Substitutions in a nanobody designed against bacterial nitrate reductase

Target sequence, from a bacterial nitrate reductase: MRALKAAARTLFDAADDDAVVVNELSCTEPGCPPIETVVALLRAGSEPRQVKVHKPVGEVTEDDLRVAIQKGHEHRHPSG

Starting nanobody (VHH) sequence: QVQLVESGGGSVQAGGSLRLSCAASGSDFIILAVGWYRQAPGKQRELVAAIERSGDTYYADFVKGRFTISRDNAKNTVYLQMNSLKPEDTAVYYCKALILLLGGDREIDWYWGQGTQVTVSS

The predicted pose of the binder on its target:
Amino acid sequence: MRALKAAARTLFDAADDDAVVVNELSCTEPGCPPIETVVALLRAGSEPRQVKVHKPVGEVTEDDLRVAIQKGHEHRHPSG
Amino acid sequence: QVQLVESGGGSVQAGGSLRLSCAASGSDFIILAVGWYRQAPGKQRELVAAIERSGDTYYADFVKGRFTISRDNAKNTVYLQMNSLKPEDTAVYYCKALILLLGGDREIDWYWGQGTQVTVSS
């Protein structure tokens, strides 16, 4: 967990006053991915960011984060 | 659909305390994370504190030790206990939540509250 958050801070280029949050989600509904990890960045002066990785949190690698963050423009919720 | 409502703001004298609440209501959902932000007139918005679903917390350096963030999952509510308040804490306080919608789509999105005013007089 601590290592995953440190990697996320680097890959998001987080400021010192930004916060990283990590959540593992399970889905019991048909057709859902069985397990996924959500990594989010809360920023003081900017819109927050989040990415999803379709792995349990213990299986998420730095490369997984890098790919997900590069694709994050596609997964970011546009401002309304 | 989810709505966030902040409450608990008000006016206090320096050294006083306030407890802010951020209550989420709506269809089936899970709160994944909540951040409390504040903004005073003419200043940039600041992240004050955040809490994960696991209970892990973050505090900005300027409020660490005076404020405590917590959550009550049964009530879908996140609290910010603010102690030893100072005039510079005067601002509108907003909660922002990352929420997983449990209806079929499993969308994850950010929701803002409307804000609650905190005024600390010397």
């Amino acid at each position: 967990m601590r290592a995953l958050k440190a990697a996320a801070r680097t890959l998001f280029d987080a400021a010192d006053d930004d916060a990283v949050v990590v959540n593992e989600l399970s889905c019991t509904e048909p057709g859902c991915p069985p397990i996924e990890t959500v990594v989010a960045l809360l920023r003081a002066g900017s819109e927050p960011r989040q990415v999803k990785v379709h792995k349990p949190v213990g299986e998420v690698t730095e490369d997984d984060l890098r790919v997900a963050i590069q694709k994050g423009h596609e997964h970011r919720h546009p401002s309304g | 659909q989810v709505q966030l409502v902040e409450s608990g703001g008000g006016s206090v004298q320096a050294g006083g305390s306030l407890r802010l609440s951020c209550a989420a209501s709506g269809s089936d959902f899970i709160i994944l994370a909540v951040g409390w932000y504040r903004q005073a007139p003419g200043k940039q918005r600041e992240l004050v504190a955040a809490i994960e679903r696991s209970g892990d917390t973050y505090y900005a350096d300027f409020v660490k030790g005076r404020f405590t963030i917590s959550r009550d999952n049964a009530k879908n509510t996140v609290y910010l206990q603010m102690n030893s308040l100072k005039p510079e804490d005067t601002a509108v306080y907003y909660c922002k939540a990352l929420i997983l919608l449990l209806g079929g789509d499993r969308e994850i999105d950010w929701y803002w509250g409307q804000g609650t005013q905190v005024t600390v007089s010397s």

The site centred on target strands bearing nonpolar V21, L25, V38, A40 and L42, bordered by loops and by helical K5. Numbering is sequential along each chain and follows no antibody scheme. All structures and binding outcomes were computed rather than measured, and experiments might disagree.

The first variant combined G35L and W110I. Binder G35 grazed target L42, while W110 in CDR3 covered target A40, L42 and P48 and hydrogen-bonded to Q50. The pair was predicted to bind far worse than the start. No reliable pose emerged, leaving crowding at 35 and loss of the broad indole as possible causes.

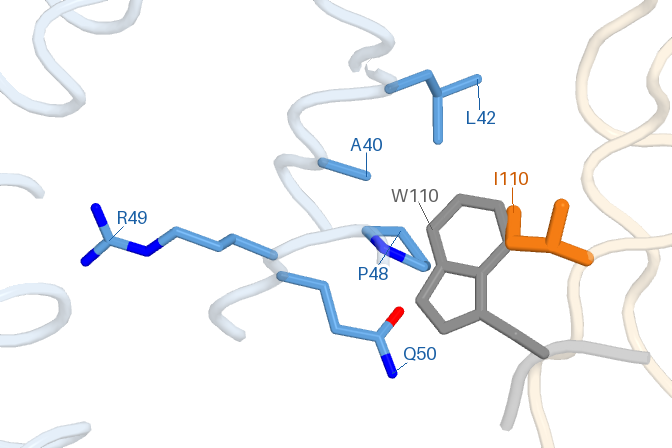
W110I near target A40, L42, P48 and Q50, with the old side chain gray, the new one orange and target residues blue. Here and below, any dashes link polar atoms that lie close in one sampled model; a bond that most other predictions lack is treated as absent in the text.

L100V and I108L altered CDR3, where L100 touched target L25 and I108 touched target V38 and K52. This variant was predicted to bind better and became the best design so far. Both positions kept their partners, while binder L32, E52 and R53 gained contacts with target V38, V22 and N23, respectively. The reshaped aliphatic side chains may have let neighbouring loops settle closer.

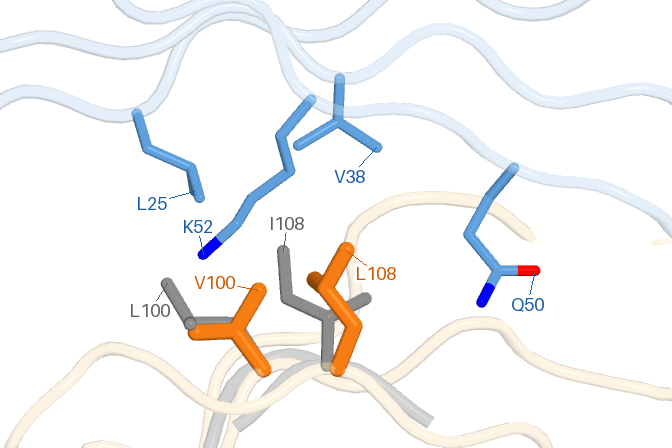
L100V and I108L with target L25, V38 and K52.

G35E and L98F changed two light contacts, G35 with target L42 and L98 with target V38 and A40. They were predicted to be strongly deleterious. The complex could not be placed reliably, perhaps because of added bulk or a charge beside nonpolar surface.

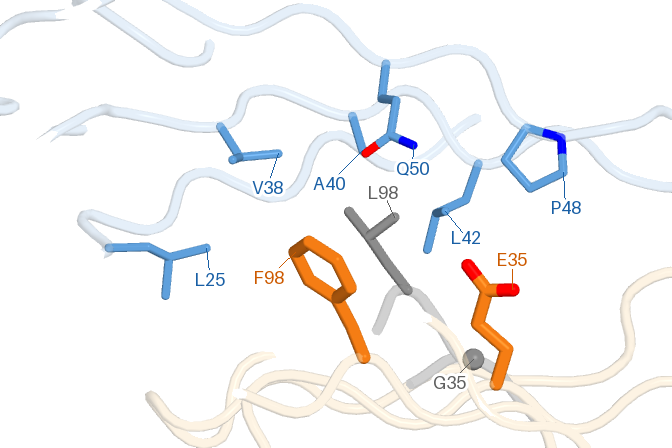
G35E and L98F near target V38, A40 and L42.

In CDR2, E52D was paired with Y58W. E52 formed a salt bridge with target K5 and contacted V21 and V22, while Y58 touched target A19 and hydrogen-bonded to the D17 backbone. Predicted binding improved, and both substitutions were carried forward. D52 kept the salt bridge, and W58 lay across target D17, D18 and A19. Two hydrogen bonds to the target backbone disappeared, so wider ring coverage or a shorter, less flexible acid may have outweighed them.

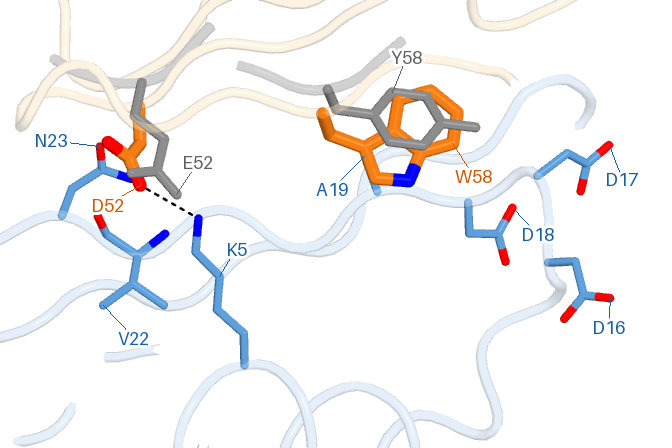
E52D and Y58W with target K5, D17, D18, A19 and V22.

R53Y came with D105S. R53 rested against target N23 and made a backbone hydrogen bond to it, whereas D105 had no stable partner. The pair was predicted to be neutral and was not kept. Y53 preserved both interactions, suggesting that neither needed arginine's charge.

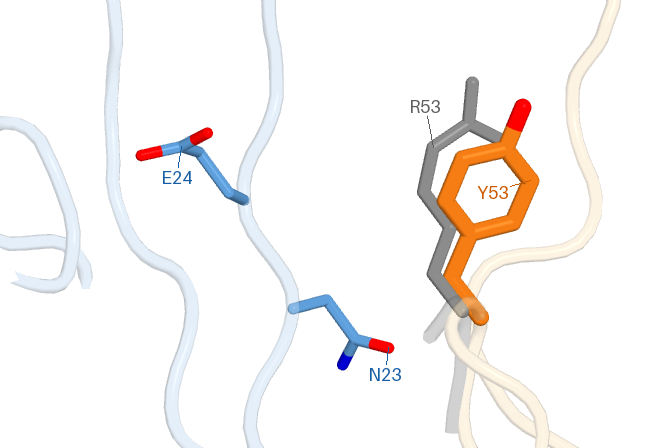
R53Y beside target N23 and E24.

R53Y, at the same contact with target N23, was also combined with G104P, at a position lacking persistent contacts. Predicted binding was about unchanged. Y53 again held target N23 and P104 gained no partner, so CDR3 apparently tolerated a stiffer residue there.

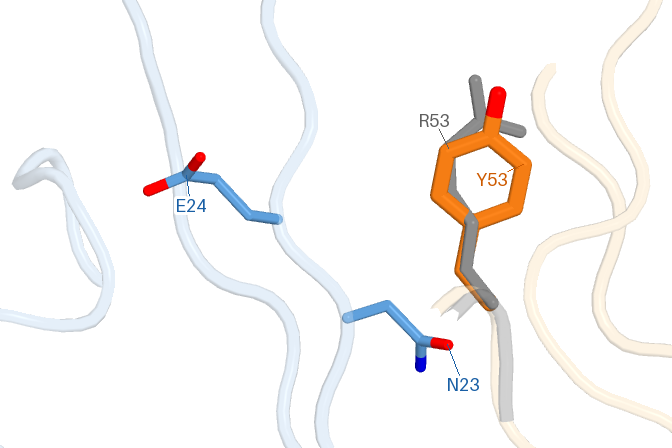
R53Y with target N23 and E24.

I99T and L101D replaced two hydrophobic CDR3 residues that made no lasting target contact. The result was predicted to bind better and became the best design so far. Neither new residue engaged the target, although binder R106 gained a backbone hydrogen bond to target K52, and binder L47 replaced Y37 against target A44. Direct contacts at the substituted positions did not explain the gain, which may reflect a change in loop shape.

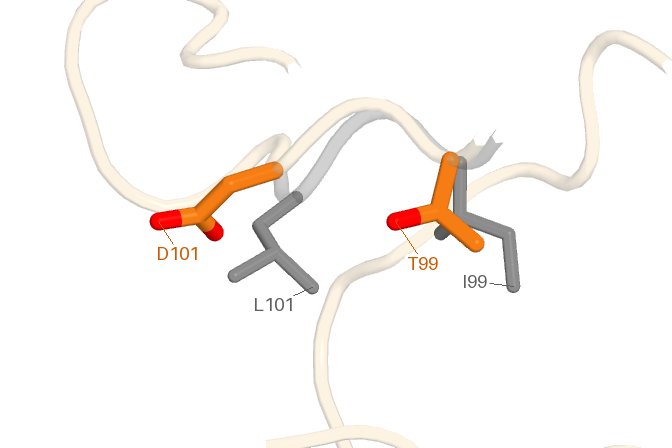
I99T and L101D, with no target residue near enough to draw.

S54G and D105S involved S54, which had no steady partner, and D105, which now brushed target K52. They were predicted to be neutral and were set aside. Neither replacement held the target, consistent with peripheral roles.

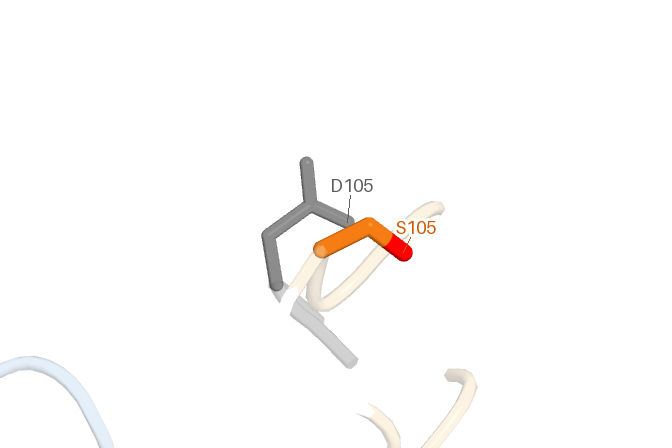
D105S, with no target residue within drawing range.

G35I accompanied K96V. G35 lay at the edge of target L42, and K96 formed a salt bridge with target E47 while touching P48. The variant was predicted to bind much worse. I35 reached target L42, but V96 lost both partners and binder D52 lost its bridge to target K5. The missing charge, or bulk at 35 shifting the binder, could have been responsible.

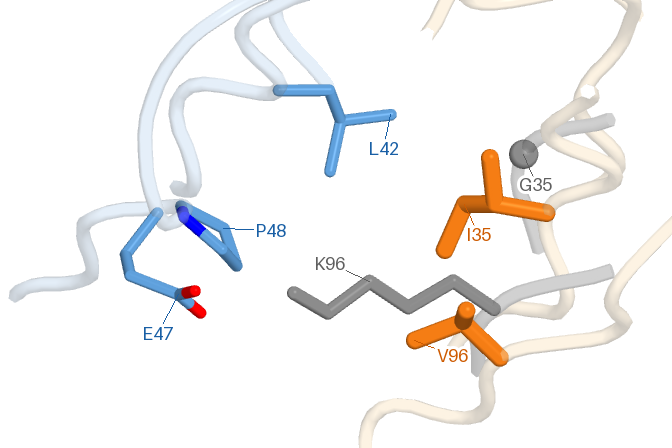
G35I and K96V near target L42, E47 and P48.

L32N and R106M altered two well-connected residues. L32 in CDR1 touched target N23, L25 and V38. R106 touched target L25 and P33, hydrogen-bonded to P34 and K52, and formed a salt bridge with E36. A large loss of binding was predicted. N32 retained only target N23, and M106 met only target L25 and C27. Reduced nonpolar coverage may have compounded the loss of arginine's polar bonds.

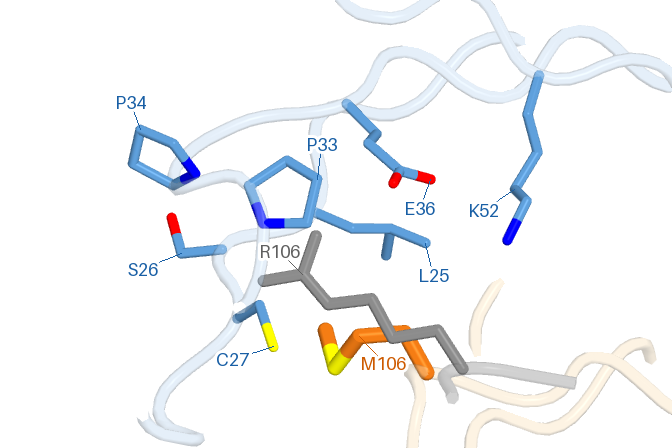
R106M among target L25, C27, P33, P34 and E36.

D52Q and L108F changed the residues contacting target K5 and V21, and target V38 and K52, respectively. Together they were predicted to be deleterious. Q52 exchanged the salt bridge for a hydrogen bond, F108 additionally reached target L25, and binder K96 lost its bridge to target E47. Extra packing apparently did not replace the charge pairs.

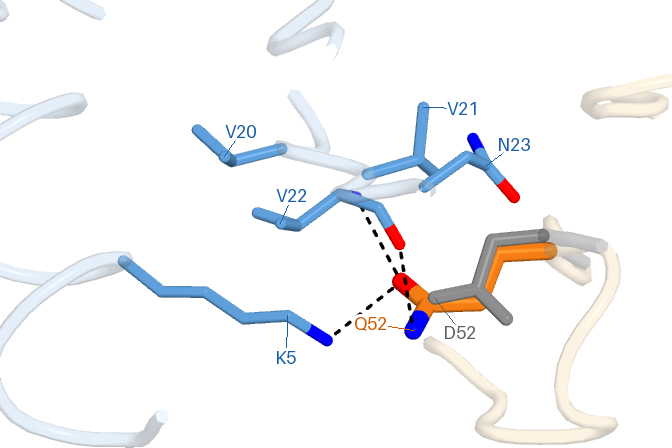
D52Q with target K5, V21 and V22.

L32Y and R106W placed aromatics at two positions flanking target L25, where L32 also met target V38 and R106 paired with target E36. This combination was predicted to be neutral and was not adopted. Y32 touched target N23 and L25, while W106 lay against target C27, C32 and P33. Broad ring packing may have offset the lost salt bridge.

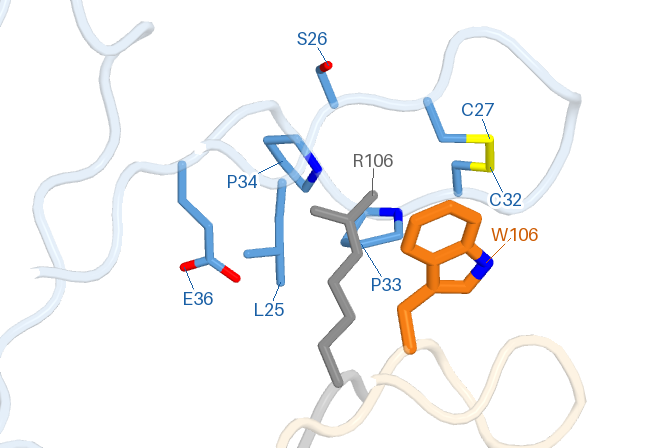
R106W near target C27, C32, P33 and E36.

D56Q and R106I replaced the salt-bridge partners of target K5 and E36, respectively. The variant was predicted to bind worse. Q56 scarcely reached target K5, and I106 kept only the target P33 contact and the backbone bond to K52. Losing both bridges without new packing was the likely cost.

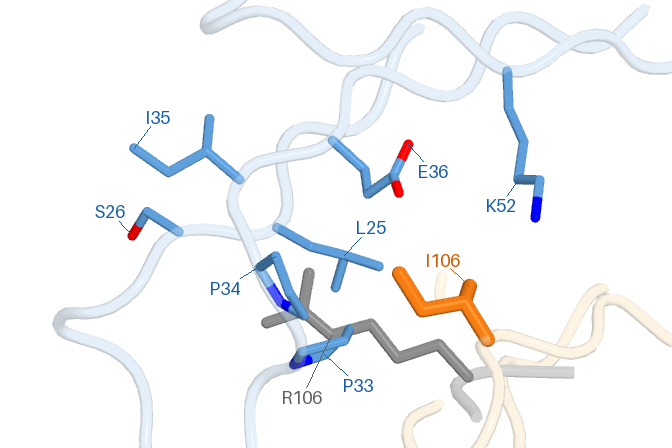
R106I with target P33, P34, E36 and K52.

A50M was combined with R106M. A50 lightly touched target A19, V21 and L42, while R106 spanned target L25, P33 and E36. The prediction was strongly deleterious. M50 pressed against all three neighbours, but M106 lacked the salt bridge, and binder D52 and R53 lost their polar bonds to target K5 and N23. The longer residue at 50 may have displaced CDR2, though its effect was not isolated.

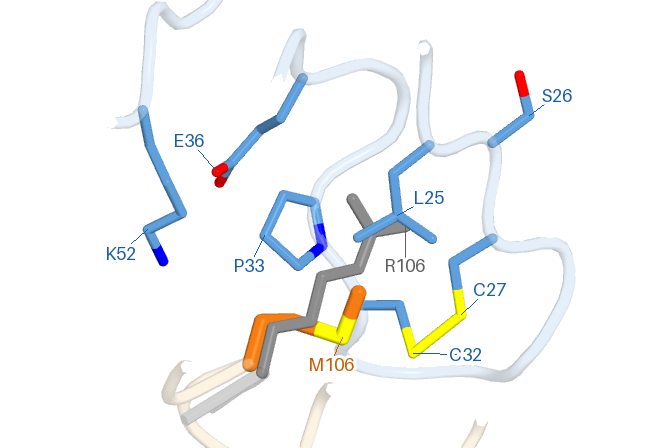
R106M beside target L25, P33, E36 and K52.

L32F and K96Y changed L32, against target N23, L25 and V38, and K96, against target E47 and P48. The pair was predicted to bind far worse. F32 left target L25 and reached V21 and A40, while Y96 touched target L42 and P48 without a salt bridge. As with K96V, removing the charge was a plausible contributor.

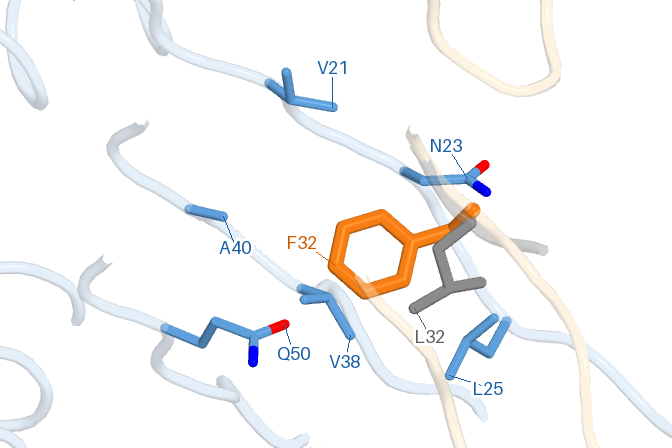
L32F among target V21, N23, L25, V38 and A40.

D105N and W110H altered a marginal contact with target K52 and the indole over target A40, L42, P48 and Q50. Predicted binding fell sharply. H110 kept target P48 and hydrogen-bonded to E47 but lost the other partners, and binder K96 lost its salt bridge. Since N105 remained marginal, the smaller ring was the likelier cause.

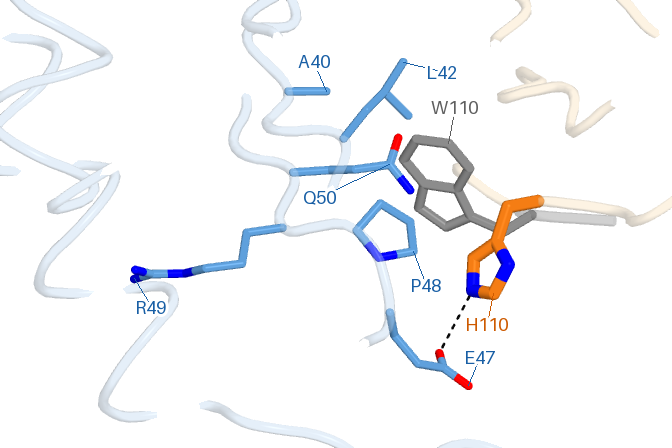
W110H with target A40, L42, E47, P48 and Q50.

R53Y and L108V changed the residues against target N23 and against target V38 and K52, respectively. The variant was predicted to bind about as well as the best design so far, which was retained. Y53 kept its contacts and V108 touched only target V38, suggesting that packing against target K52 was dispensable.

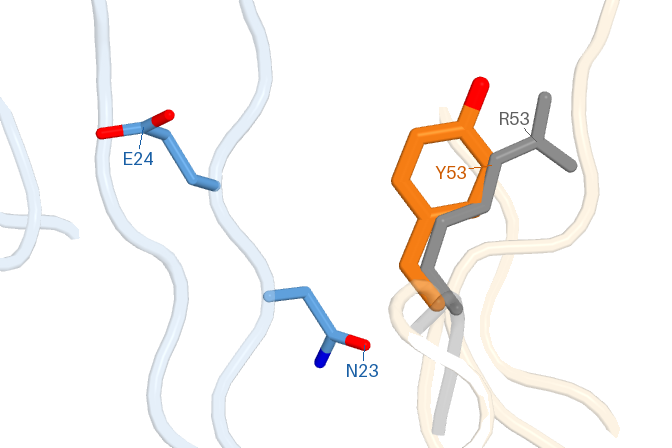
R53Y next to target N23 and E24.

D52F was paired with L108I. D52 contacted target K5 and V21, and L108 contacted target V38 and K52. The substitutions were predicted to be highly deleterious, and no dependable pose was found. Isoleucine had been accommodated at 108 in the start, so suspicion fell on the bulky, uncharged F52.

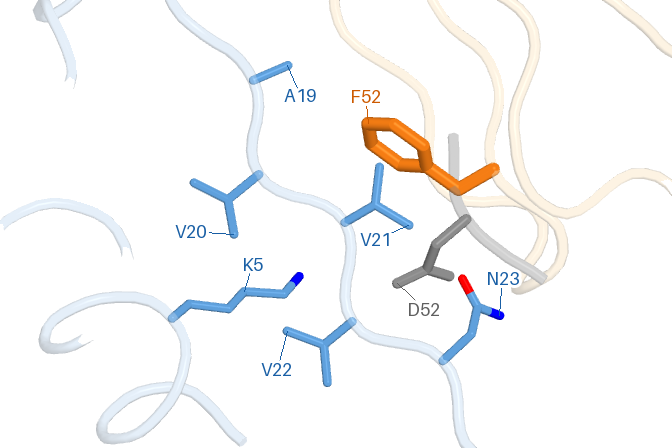
D52F near target K5, V21 and V22.

I51V and W58L shortened I51, which skimmed target V21, and W58, which covered target D17, D18 and A19. Much worse binding was predicted. V51 had no stable contact, L58 retained only target A19, and binder L47 lost target L42. Reduced coverage of the target loop probably contributed.

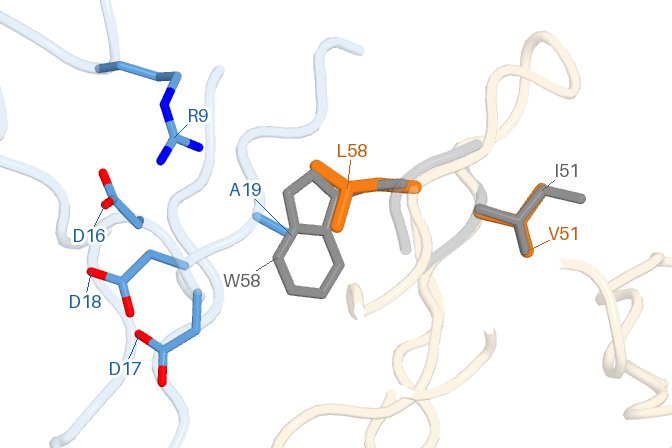
I51V and W58L with target D17, D18 and A19.

The best design overall carried E52D, Y58W, I99T, L100V, L101D and I108L. It was predicted to bind far better than the start, with moderate confidence in the modelled interface.

Final sequence: QVQLVESGGGSVQAGGSLRLSCAASGSDFIILAVGWYRQAPGKQRELVAAIDRSGDTWYADFVKGRFTISRDNAKNTVYLQMNSLKPEDTAVYYCKALTVDLGGDRELDWYWGQGTQVTVSS

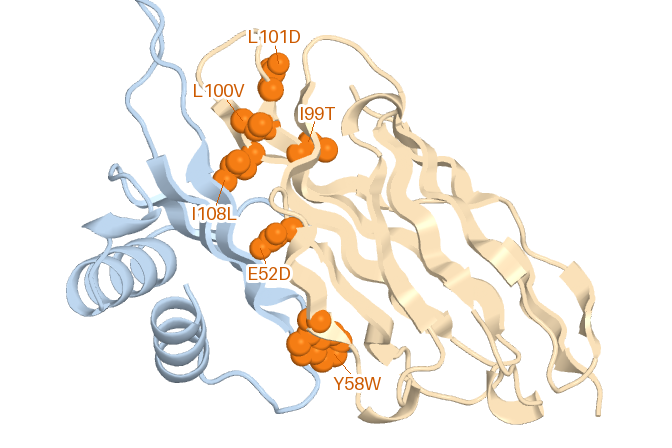
The final complex, with the target pale blue, the binder pale orange and side chains differing from the start as orange spheres.

Against this target, the predictions favored nonpolar coverage of the strands, bordered by complementary charges, although paired substitutions left individual contributions uncertain. Binder L32, V100 and L108 supplied aliphatic packing around target L25 and V38. Large aromatics suited binder position 58, over target D17 to A19, and position 110, over target A40, L42 and P48. Acidic binder D52 and D56 faced target K5, binder K96 paired with target E47, and binder R106 paired with target E36, though tryptophan at 106 was tolerated alongside Y32. Polar residues at binder 99 and 101 were favored together, while 53, 54, 104 and 105 accepted the changes tried. The predictions argued against enlarging binder G35 or A50, shrinking either tryptophan, putting a small polar residue at 32, or removing a salt bridge without compensation.